# Designing a nanobody against a DUF192 domain-containing protein

This site on a DUF192 domain-containing protein from Eubacteriales poses a problem of mixed chemistry. Phenylalanine, leucine and methionine side chains share the surface with arginine, histidine and asparagine, so a binder must cover greasy patches without paying too much to strip water from polar groups. All structures and outcomes here are computed, and none was measured experimentally.

Target sequence: MKIIKVQRIITANTFLKRLRGYMFTEKPNIKEVLILEDCSSIHTFNMKFELDVLFLDEDDRVIKVLRGLKRRKIIPTVLDCVKVVEAASPLFSSVEPNECIRFEKND

Starting nanobody: QVQLQESGGGLVQPGGSLRLSCAASGSNPDLLFTGWYRQPPGKQREWVATIFIDGGTLYADSVKGRFAISRDNAKNTVYLQMNDLKPEDTAVYYCNAVNEYGESWGQGTQVTVSS

Predicted starting complex, target first:
């Protein structure tokens, strides 16, 4: 289990929150993750910064890692993915496939 | 492939209004969001407004309160109502739409605000 410590965790648990994601928002000035629940695909249209992205299975195991994902991309459904985690690059630079991941707030 | 056709551009005096239209056609255009961009003379294209599949809207700061984006689902058409137009709004306006397969652009329509 790899623990990633961050200053803020945002959860997107509705279709519309997941669709909007980080669209039109400035790059966070703190370590932050956006967790897209019940999600297996993403887009980067109208992004203002590059993303690092984790695709997780039901056991929080990394199926796929995308680093420095550029704007104007669609990533189709990732098999067995139930949760996606987005962050500004390069937050996930050391995360590898098959690692089990947990996020903890720095408080 | 979704095809987009803009219309409604033209010449208008400062303080005037125009309504742009973006008609979508093609096989079953289940659009996640549709938006307007503009390219002022000699400048890079910039985002103006977006309407999402649920009807939610977002605007660039430079047009908030003056522009309104809306959709008529029966006509598969998205509108941009532009009020209180200023010379800096002069640009080619492009419609953009995104579905699960990618994005599509219209050809652009010229808006000129000149006294």
């Amino acid at each position: 289990m790899k623990i990633i410590k961050v200053q803020r965790i945002i959860t997107a648990n509705t279709f519309l929150k997941r669709l909007r994601g980080y669209m039109f928002t400035e790059k966070p000035n703190i370590k932050e993750v956006l967790i897209l629940e019940d999600c297996s695909s993403i887009h980067t249209f109208n992004m203002k910064f590059e993303l690092d992205v984790l695709f997780l299975d039901e056991d929080d195991r990394v199926i796929k890692v995308l680093r420095g994902l550029k704007r104007r991309k669609i990533i189709p459904t990732v098999l067995d993915c139930v949760k996606v985690v987005e962050a500004a690059s390069p937050l996930f630079s050391s995360v590898e496939p098959n690692e089990c991941i947990r996020f903890e707030k720095n408080d | 492939q979704v095809q987009l056709q803009e219309s409604g551009g033209g010449l208008v005096q400062p303080g005037g209004s125009l309504r742009l239209s973006c008609a979508a056609s093609g096989s079953n255009p289940d659009l996640l969001f549709t938006g307007w961009y503009r390219q002022p003379p000699g400048k890079q294209r910039e985002w103006v407004a977006t309407i999402f599949i649920d009807g939610g809207t977002l605007y660039a700061d430079s047009v908030k309160g003056r522009f309104a984006i809306s959709r008529d689902n029966a006509k598969n058409t998205v509108y941009l109502q532009m009020n209180d137009l200023k010379p800096e709004d002069t640009a080619v306006y492009y419609c953009n739409a995104v579905n699960e397969y990618g994005e599509s652009w219209g050809q652009g329509t010229q808006v000129t605000v000149s006294s």

Numbering is sequential along each chain. In the starting model, the binder's CDR1 meets target Leu19, Met23, His43 and Phe45. CDR2 lies against the target's helical residues Phe15, Leu16, Leu19 and Arg20 and loop residues Met23 and Phe24, while CDR3 reaches target Phe45 and Arg72. Each variant is made from and compared with the parent, meaning the best design so far.

## F52Y

Binder Phe52, in CDR2, rests against target Leu19, Arg20 and Met23. Where does the F52Y variant land relative to the parent?

Result: Below it, in the prediction. No reliable bound arrangement emerges, so the new contacts are unknown. Tyrosine adds only a hydroxyl, which may be costly to bury among mostly nonpolar neighbours.

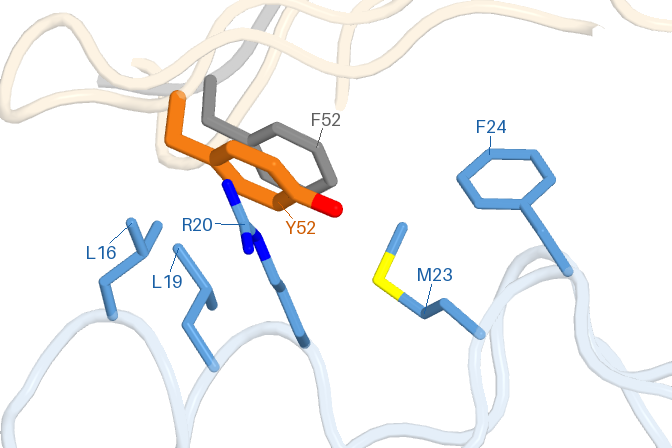
F52Y, with the old side chain in gray, the new one in orange, and target Leu16, Leu19, Arg20, Met23 and Phe24 in blue. Dashes in these pictures mark polar contacts in a single prediction; some don't hold up in repeat predictions, and the text doesn't count them.

## F52N

A small polar amide replaces the same binder ring beside target Leu19, Arg20 and Met23. How does F52N change predicted affinity?

Result: It probably lowers it, and the parent stays. The variant cannot be placed with confidence, but asparagine plausibly covers too little of this hydrophobic patch.

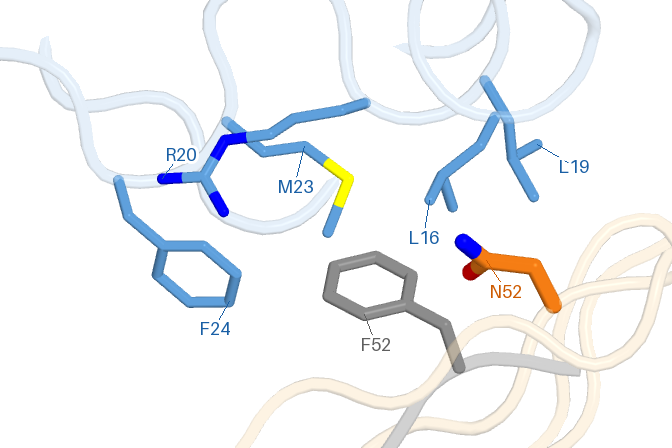
F52N with target Leu16, Leu19, Arg20, Met23 and Phe24.

## D54T and E100R

Binder Asp54, in CDR2, contacts target Leu16, while binder Glu100, in CDR3, only grazes target Ile74. Is D54T with E100R deleterious to binding?

Result: No, the pair is predicted to be advantageous, and this variant becomes the parent. Thr54 settles against target Phe15, Arg100 still only grazes Ile74, and binder Leu58 gains contact with target Arg20. Threonine may suit the greasy helix better than a carboxylate does, but neither substitution is tested alone, so the credit cannot be assigned.

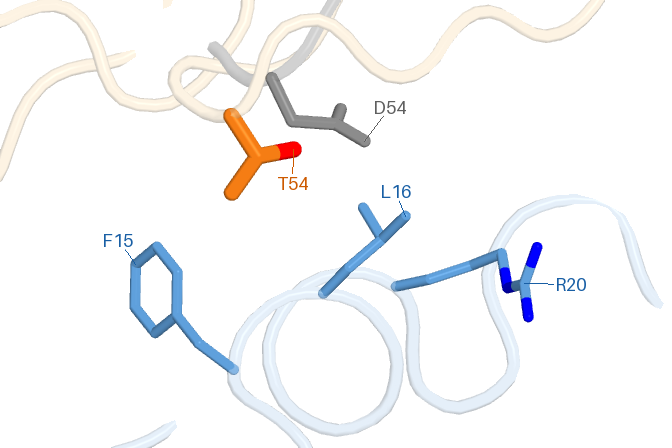
D54T with target Phe15, Leu16 and Arg20.

## F52N

In this parent, binder Phe52 touches target Leu16 as well as Leu19, Arg20 and Met23. What happens to binding when this binder carries F52N?

Result: Predicted binding deteriorates sharply, and no dependable complex is modelled. The changes at positions 54 and 100 apparently do not compensate for losing the ring.

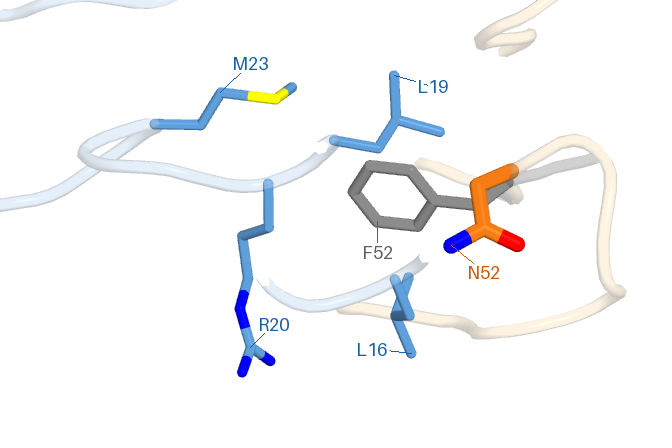
F52N laid onto the parent's pose, with target Leu16, Leu19, Arg20 and Met23.

## F52L and L58I

In the binder's CDR2, Phe52 covers target Leu16, Leu19, Arg20 and Met23, and Leu58 lies against target Arg20 and Phe24. Where does the variant with F52L and L58I land relative to the parent?

Result: Far below it in predicted binding, with no trustworthy placement. Both replacements are hydrophobic, which suggests that shape matters too, though either could be responsible.

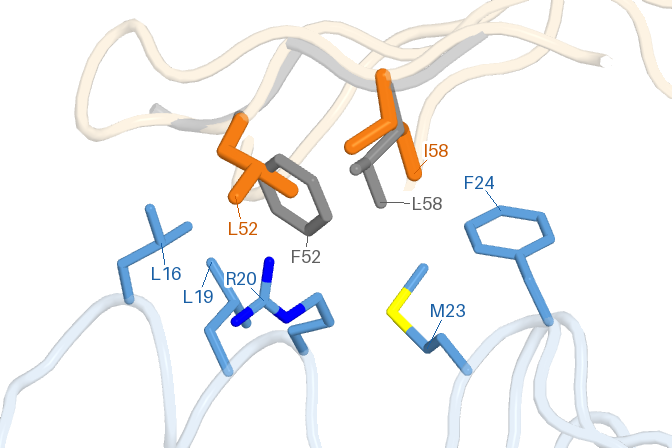
F52L and L58I laid onto the parent's pose, with target Leu16, Leu19, Arg20, Met23 and Phe24.

## G102L

Binder Gly102, in CDR3, makes only glancing contact with target Phe45 and Ile74. How does G102L change computed affinity?

Result: It probably lowers it greatly, so glycine stays. The binder's position becomes uncertain. Leucine may lack room here, or the loop may need a backbone shape that glycine adopts more easily.

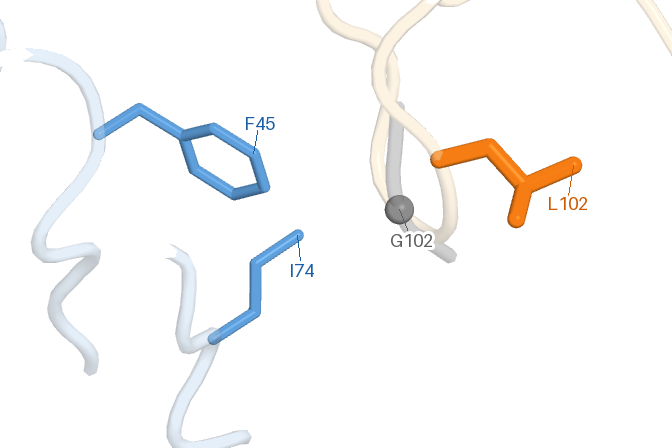
G102L with target Phe45 and Ile74.

## N99M and R100W

Binder Asn99 and Arg100, both in CDR3, just brush target Ile74. Is the more hydrophobic combination of N99M and R100W deleterious to binding?

Result: Yes, it is predicted to be strongly deleterious and is dropped. Without a reliable model of the complex, contacts cannot explain the loss or separate the two substitutions.

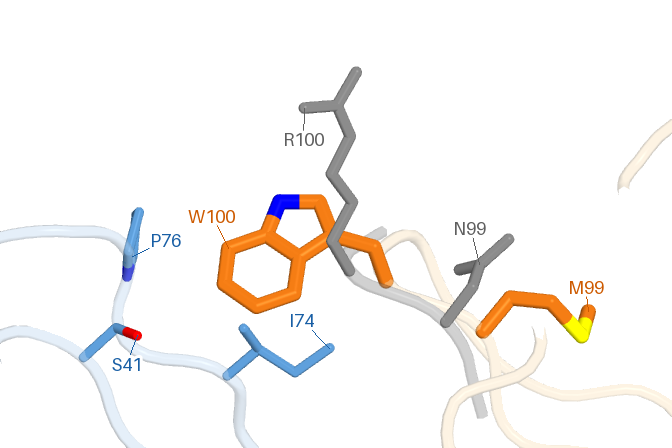
N99M and R100W with target Ser41, Ile74 and Pro76.

## L58E

Binder Leu58 sits against target Arg20 and Phe24, and glutamate would put a negative charge there. What happens to binding when the binder carries L58E?

Result: Modelled binding improves, and this variant becomes the parent. Glu58 forms a salt bridge with Arg20 and keeps the contact with Phe24, which binder Phe52 now reaches too. Glutamate probably serves both neighbours, offering its carboxylate to the arginine and its methylene groups to the ring.

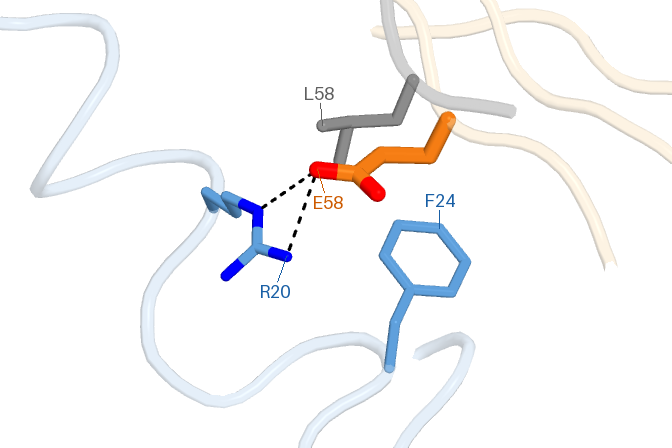
L58E with target Arg20 and Phe24.

## L32M

Binder Leu32, in CDR1, leans on target Leu19. Where does the L32M variant land relative to the parent?

Result: Above it in the prediction, so the substitution is carried forward. Met32 retains Leu19 and also reaches target His43. Its longer, unbranched side chain likely spans a gap that leucine cannot.

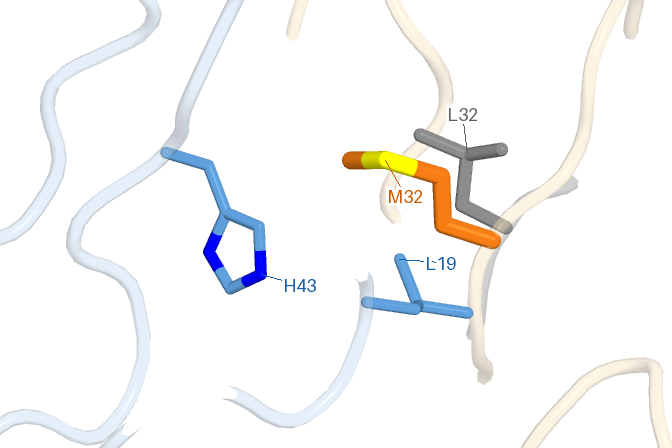
L32M with target Leu19 and His43.

## T50I and E103Y

Binder Thr50, in CDR2, touches target Phe24. Binder Glu103, in CDR3, lies against target Phe45 and forms a salt bridge with target Arg72. How do T50I and E103Y together change predicted affinity?

Result: They probably lower it greatly, and neither is kept. No convincing bound arrangement is found. Tyrosine cannot supply the salt bridge and isoleucine might crowd Phe24, but this variant does not distinguish those explanations.

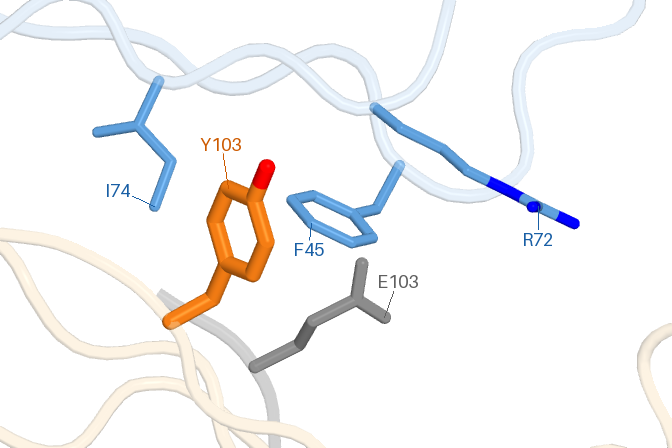
E103Y with target Phe45, Arg72 and Ile74.

## F52R

Binder Phe52 now contacts target Leu16, Leu19, Arg20, Met23 and Phe24. Is F52R deleterious to binding?

Result: Yes, severely so in the computation, which cannot place the variant reliably. Arginine would bring a positive charge into a largely nonpolar patch beside the target's own Arg20, a likely mismatch on both counts.

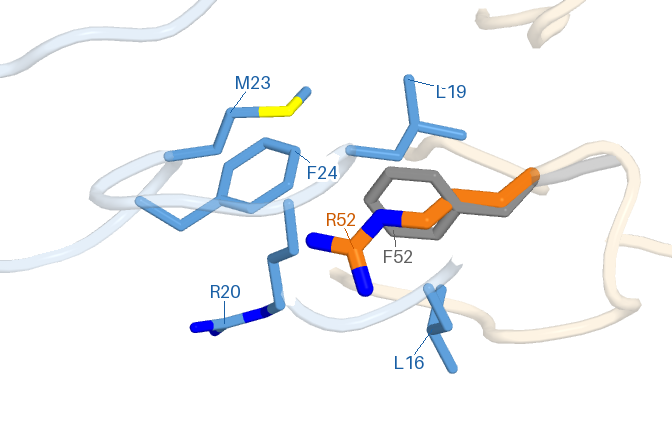
F52R laid onto the parent's pose, with target Leu16, Leu19, Arg20, Met23 and Phe24.

## G56S

Binder Gly56, in CDR2, has no consistent contact with the target. What happens to binding when the binder carries G56S?

Result: Binding is expected to improve, and this variant becomes the parent. Ser56 touches target Leu16 and makes a hydrogen bond to target Arg20. It seems small enough to fit beside the helix while giving the arginine another polar partner.

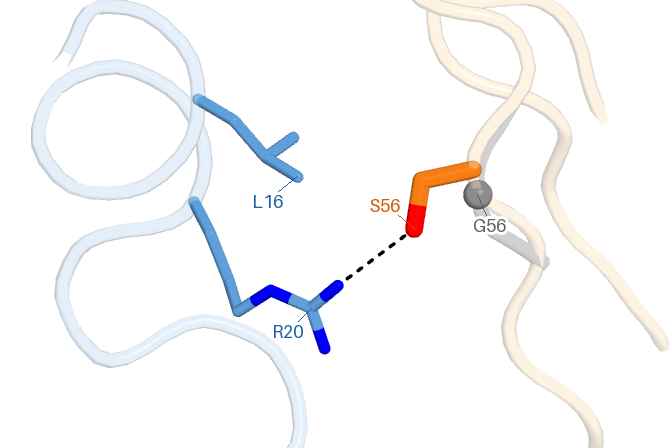
G56S with target Leu16 and Arg20.

## E58Y

Binder Glu58 rests on target Arg20 and Phe24 and pairs with the arginine's charge. Where does the E58Y variant land relative to the parent?

Result: Far below it in predicted binding. Tyr58 still contacts both target residues, but the salt bridge is gone. As with leucine earlier, packing alone appears to be worth less here than packing combined with charge pairing.

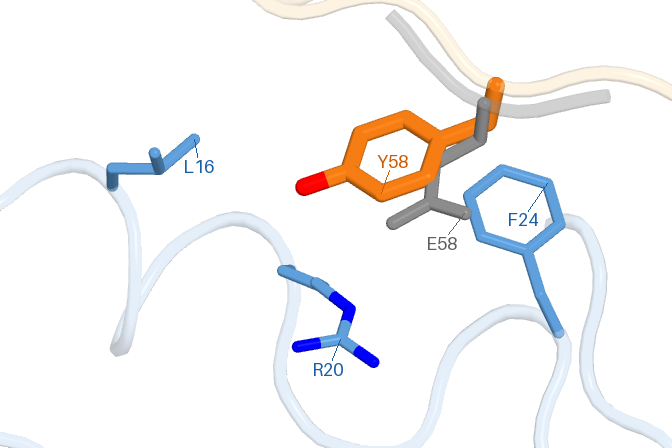
E58Y with target Leu16, Arg20 and Phe24.

## V98W

Binder Val98, in CDR3, sits against target Phe45. How does V98W change modelled affinity?

Result: It probably lowers it greatly, so valine stays. The new contacts cannot be established, but the bulky indole may overfill a space that suits a compact side chain.

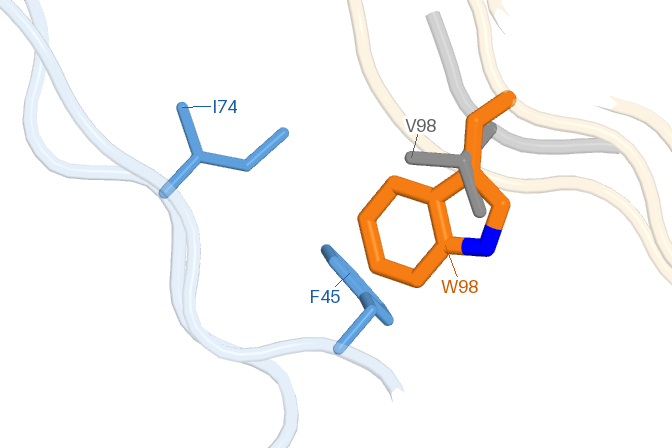
V98W laid onto the parent's pose, with target Phe45 and Ile74.

## E103Y

Binder Glu103 contacts target Phe45 and pairs with target Arg72. Is E103Y on its own deleterious to binding?

Result: Yes, it is predicted to be strongly deleterious. Tyr103 keeps the Phe45 contact but loses the salt bridge, the likely cause. This substitution could therefore account for the earlier result with T50I, whose own effect remains unknown.

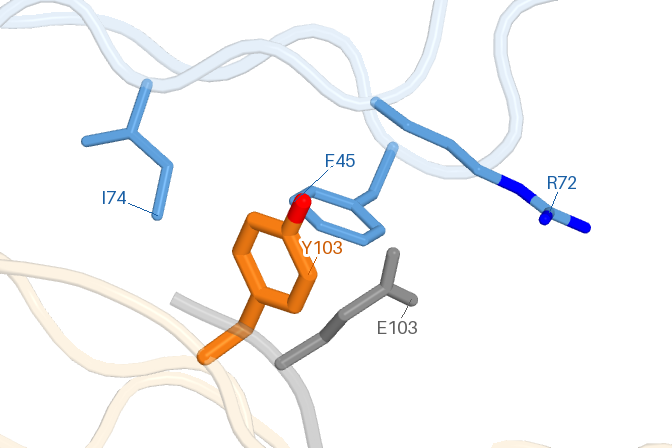
E103Y with target Phe45, Arg72 and Ile74.

## E58P

The parent's Glu58 still touches target Phe24 and Arg20, forming a salt bridge with the latter. What happens to binding when the binder carries E58P?

Result: Computed binding deteriorates sharply, and glutamate stays. Pro58 holds on to Phe24 but loses Arg20 altogether. The missing charge pair is again a plausible reason, and proline may also disturb the local backbone.

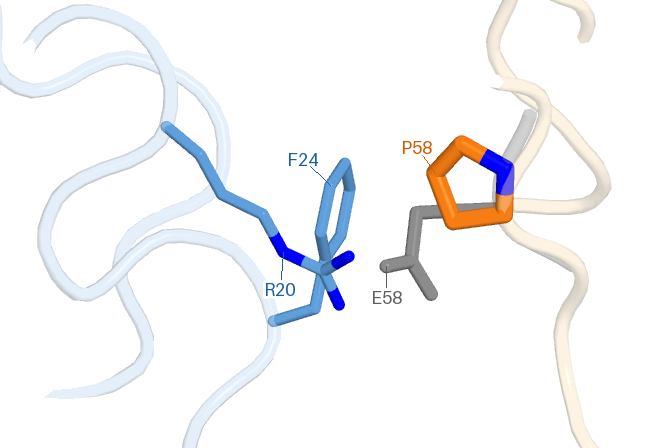
E58P with target Arg20 and Phe24.

## N99L

Binder Asn99, in CDR3, has only marginal contact with target Ile74. Where does the N99L variant land relative to the parent?

Result: Far below it in the prediction, with no well-defined complex. So faint a contact does not explain the loss. Since the variant containing N99M also falls, asparagine may help shape CDR3.

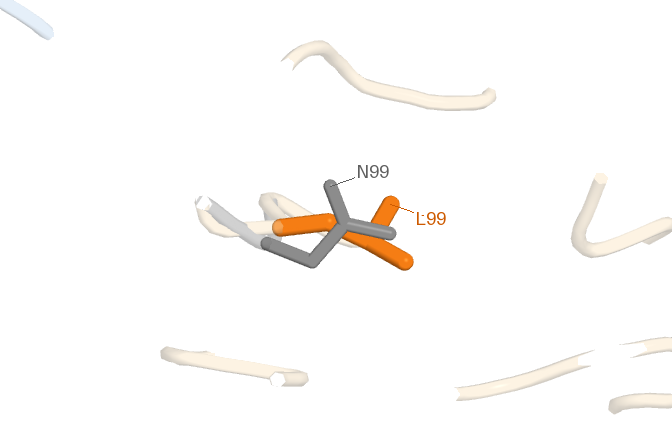
N99L laid onto the parent's pose, with no target residue near enough to draw.

## The final design: L32M, D54T, G56S, L58E and E100R

The best design overall carries these five substitutions. Its interface is modelled with confidence, and it is predicted to bind far better than the starting nanobody.

Final sequence: QVQLQESGGGLVQPGGSLRLSCAASGSNPDLMFTGWYRQPPGKQREWVATIFITGSTEYADSVKGRFAISRDNAKNTVYLQMNDLKPEDTAVYYCNAVNRYGESWGQGTQVTVSS

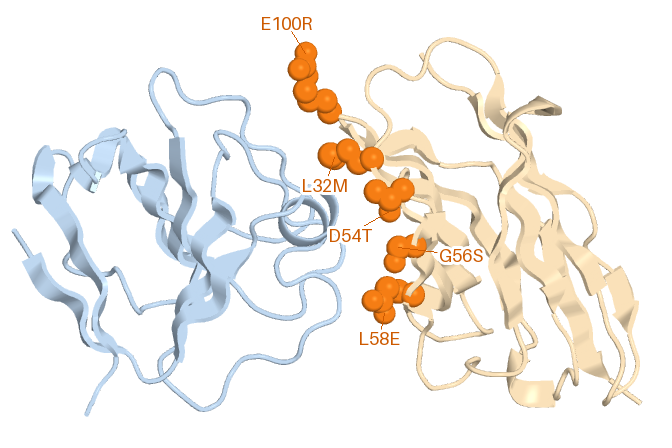
The final complex, with the target in pale blue, the binder in pale orange, and the side chains that differ from the start as orange spheres.

## What this target wants from a binder

The predictions favor a closely fitted hydrophobic centre. Binder Phe52 spans target Leu16, Leu19, Arg20, Met23 and Phe24, and every variant that replaces it fares worse, even with tyrosine. Flexible Met32 reaches target Leu19 and His43, and compact Val98 meets target Phe45. Binder Phe33 covers target Leu19, Met23, His43 and Phe45, binder Trp47 and Thr50 touch target Phe24, and binder Tyr37 hydrogen-bonds to target Asn46, although no variant isolates these four positions.

They also favor an acidic partner for each target arginine: binder Glu58 for Arg20 and binder Glu103 for Arg72. Near the helix, small Ser56 adds a hydrogen bond to Arg20. Binder Thr54 ends up against target Phe15 and Leu16, though its predicted benefit is seen only together with E100R.

The predictions argue against replacing binder Phe52, trading either glutamate for an uncharged residue, or putting larger hydrophobic side chains at CDR3 positions 98, 99 and 102. Even residues that scarcely touch this target can be sensitive to change, and matching shape and charge appears to count for more than adding greasy bulk.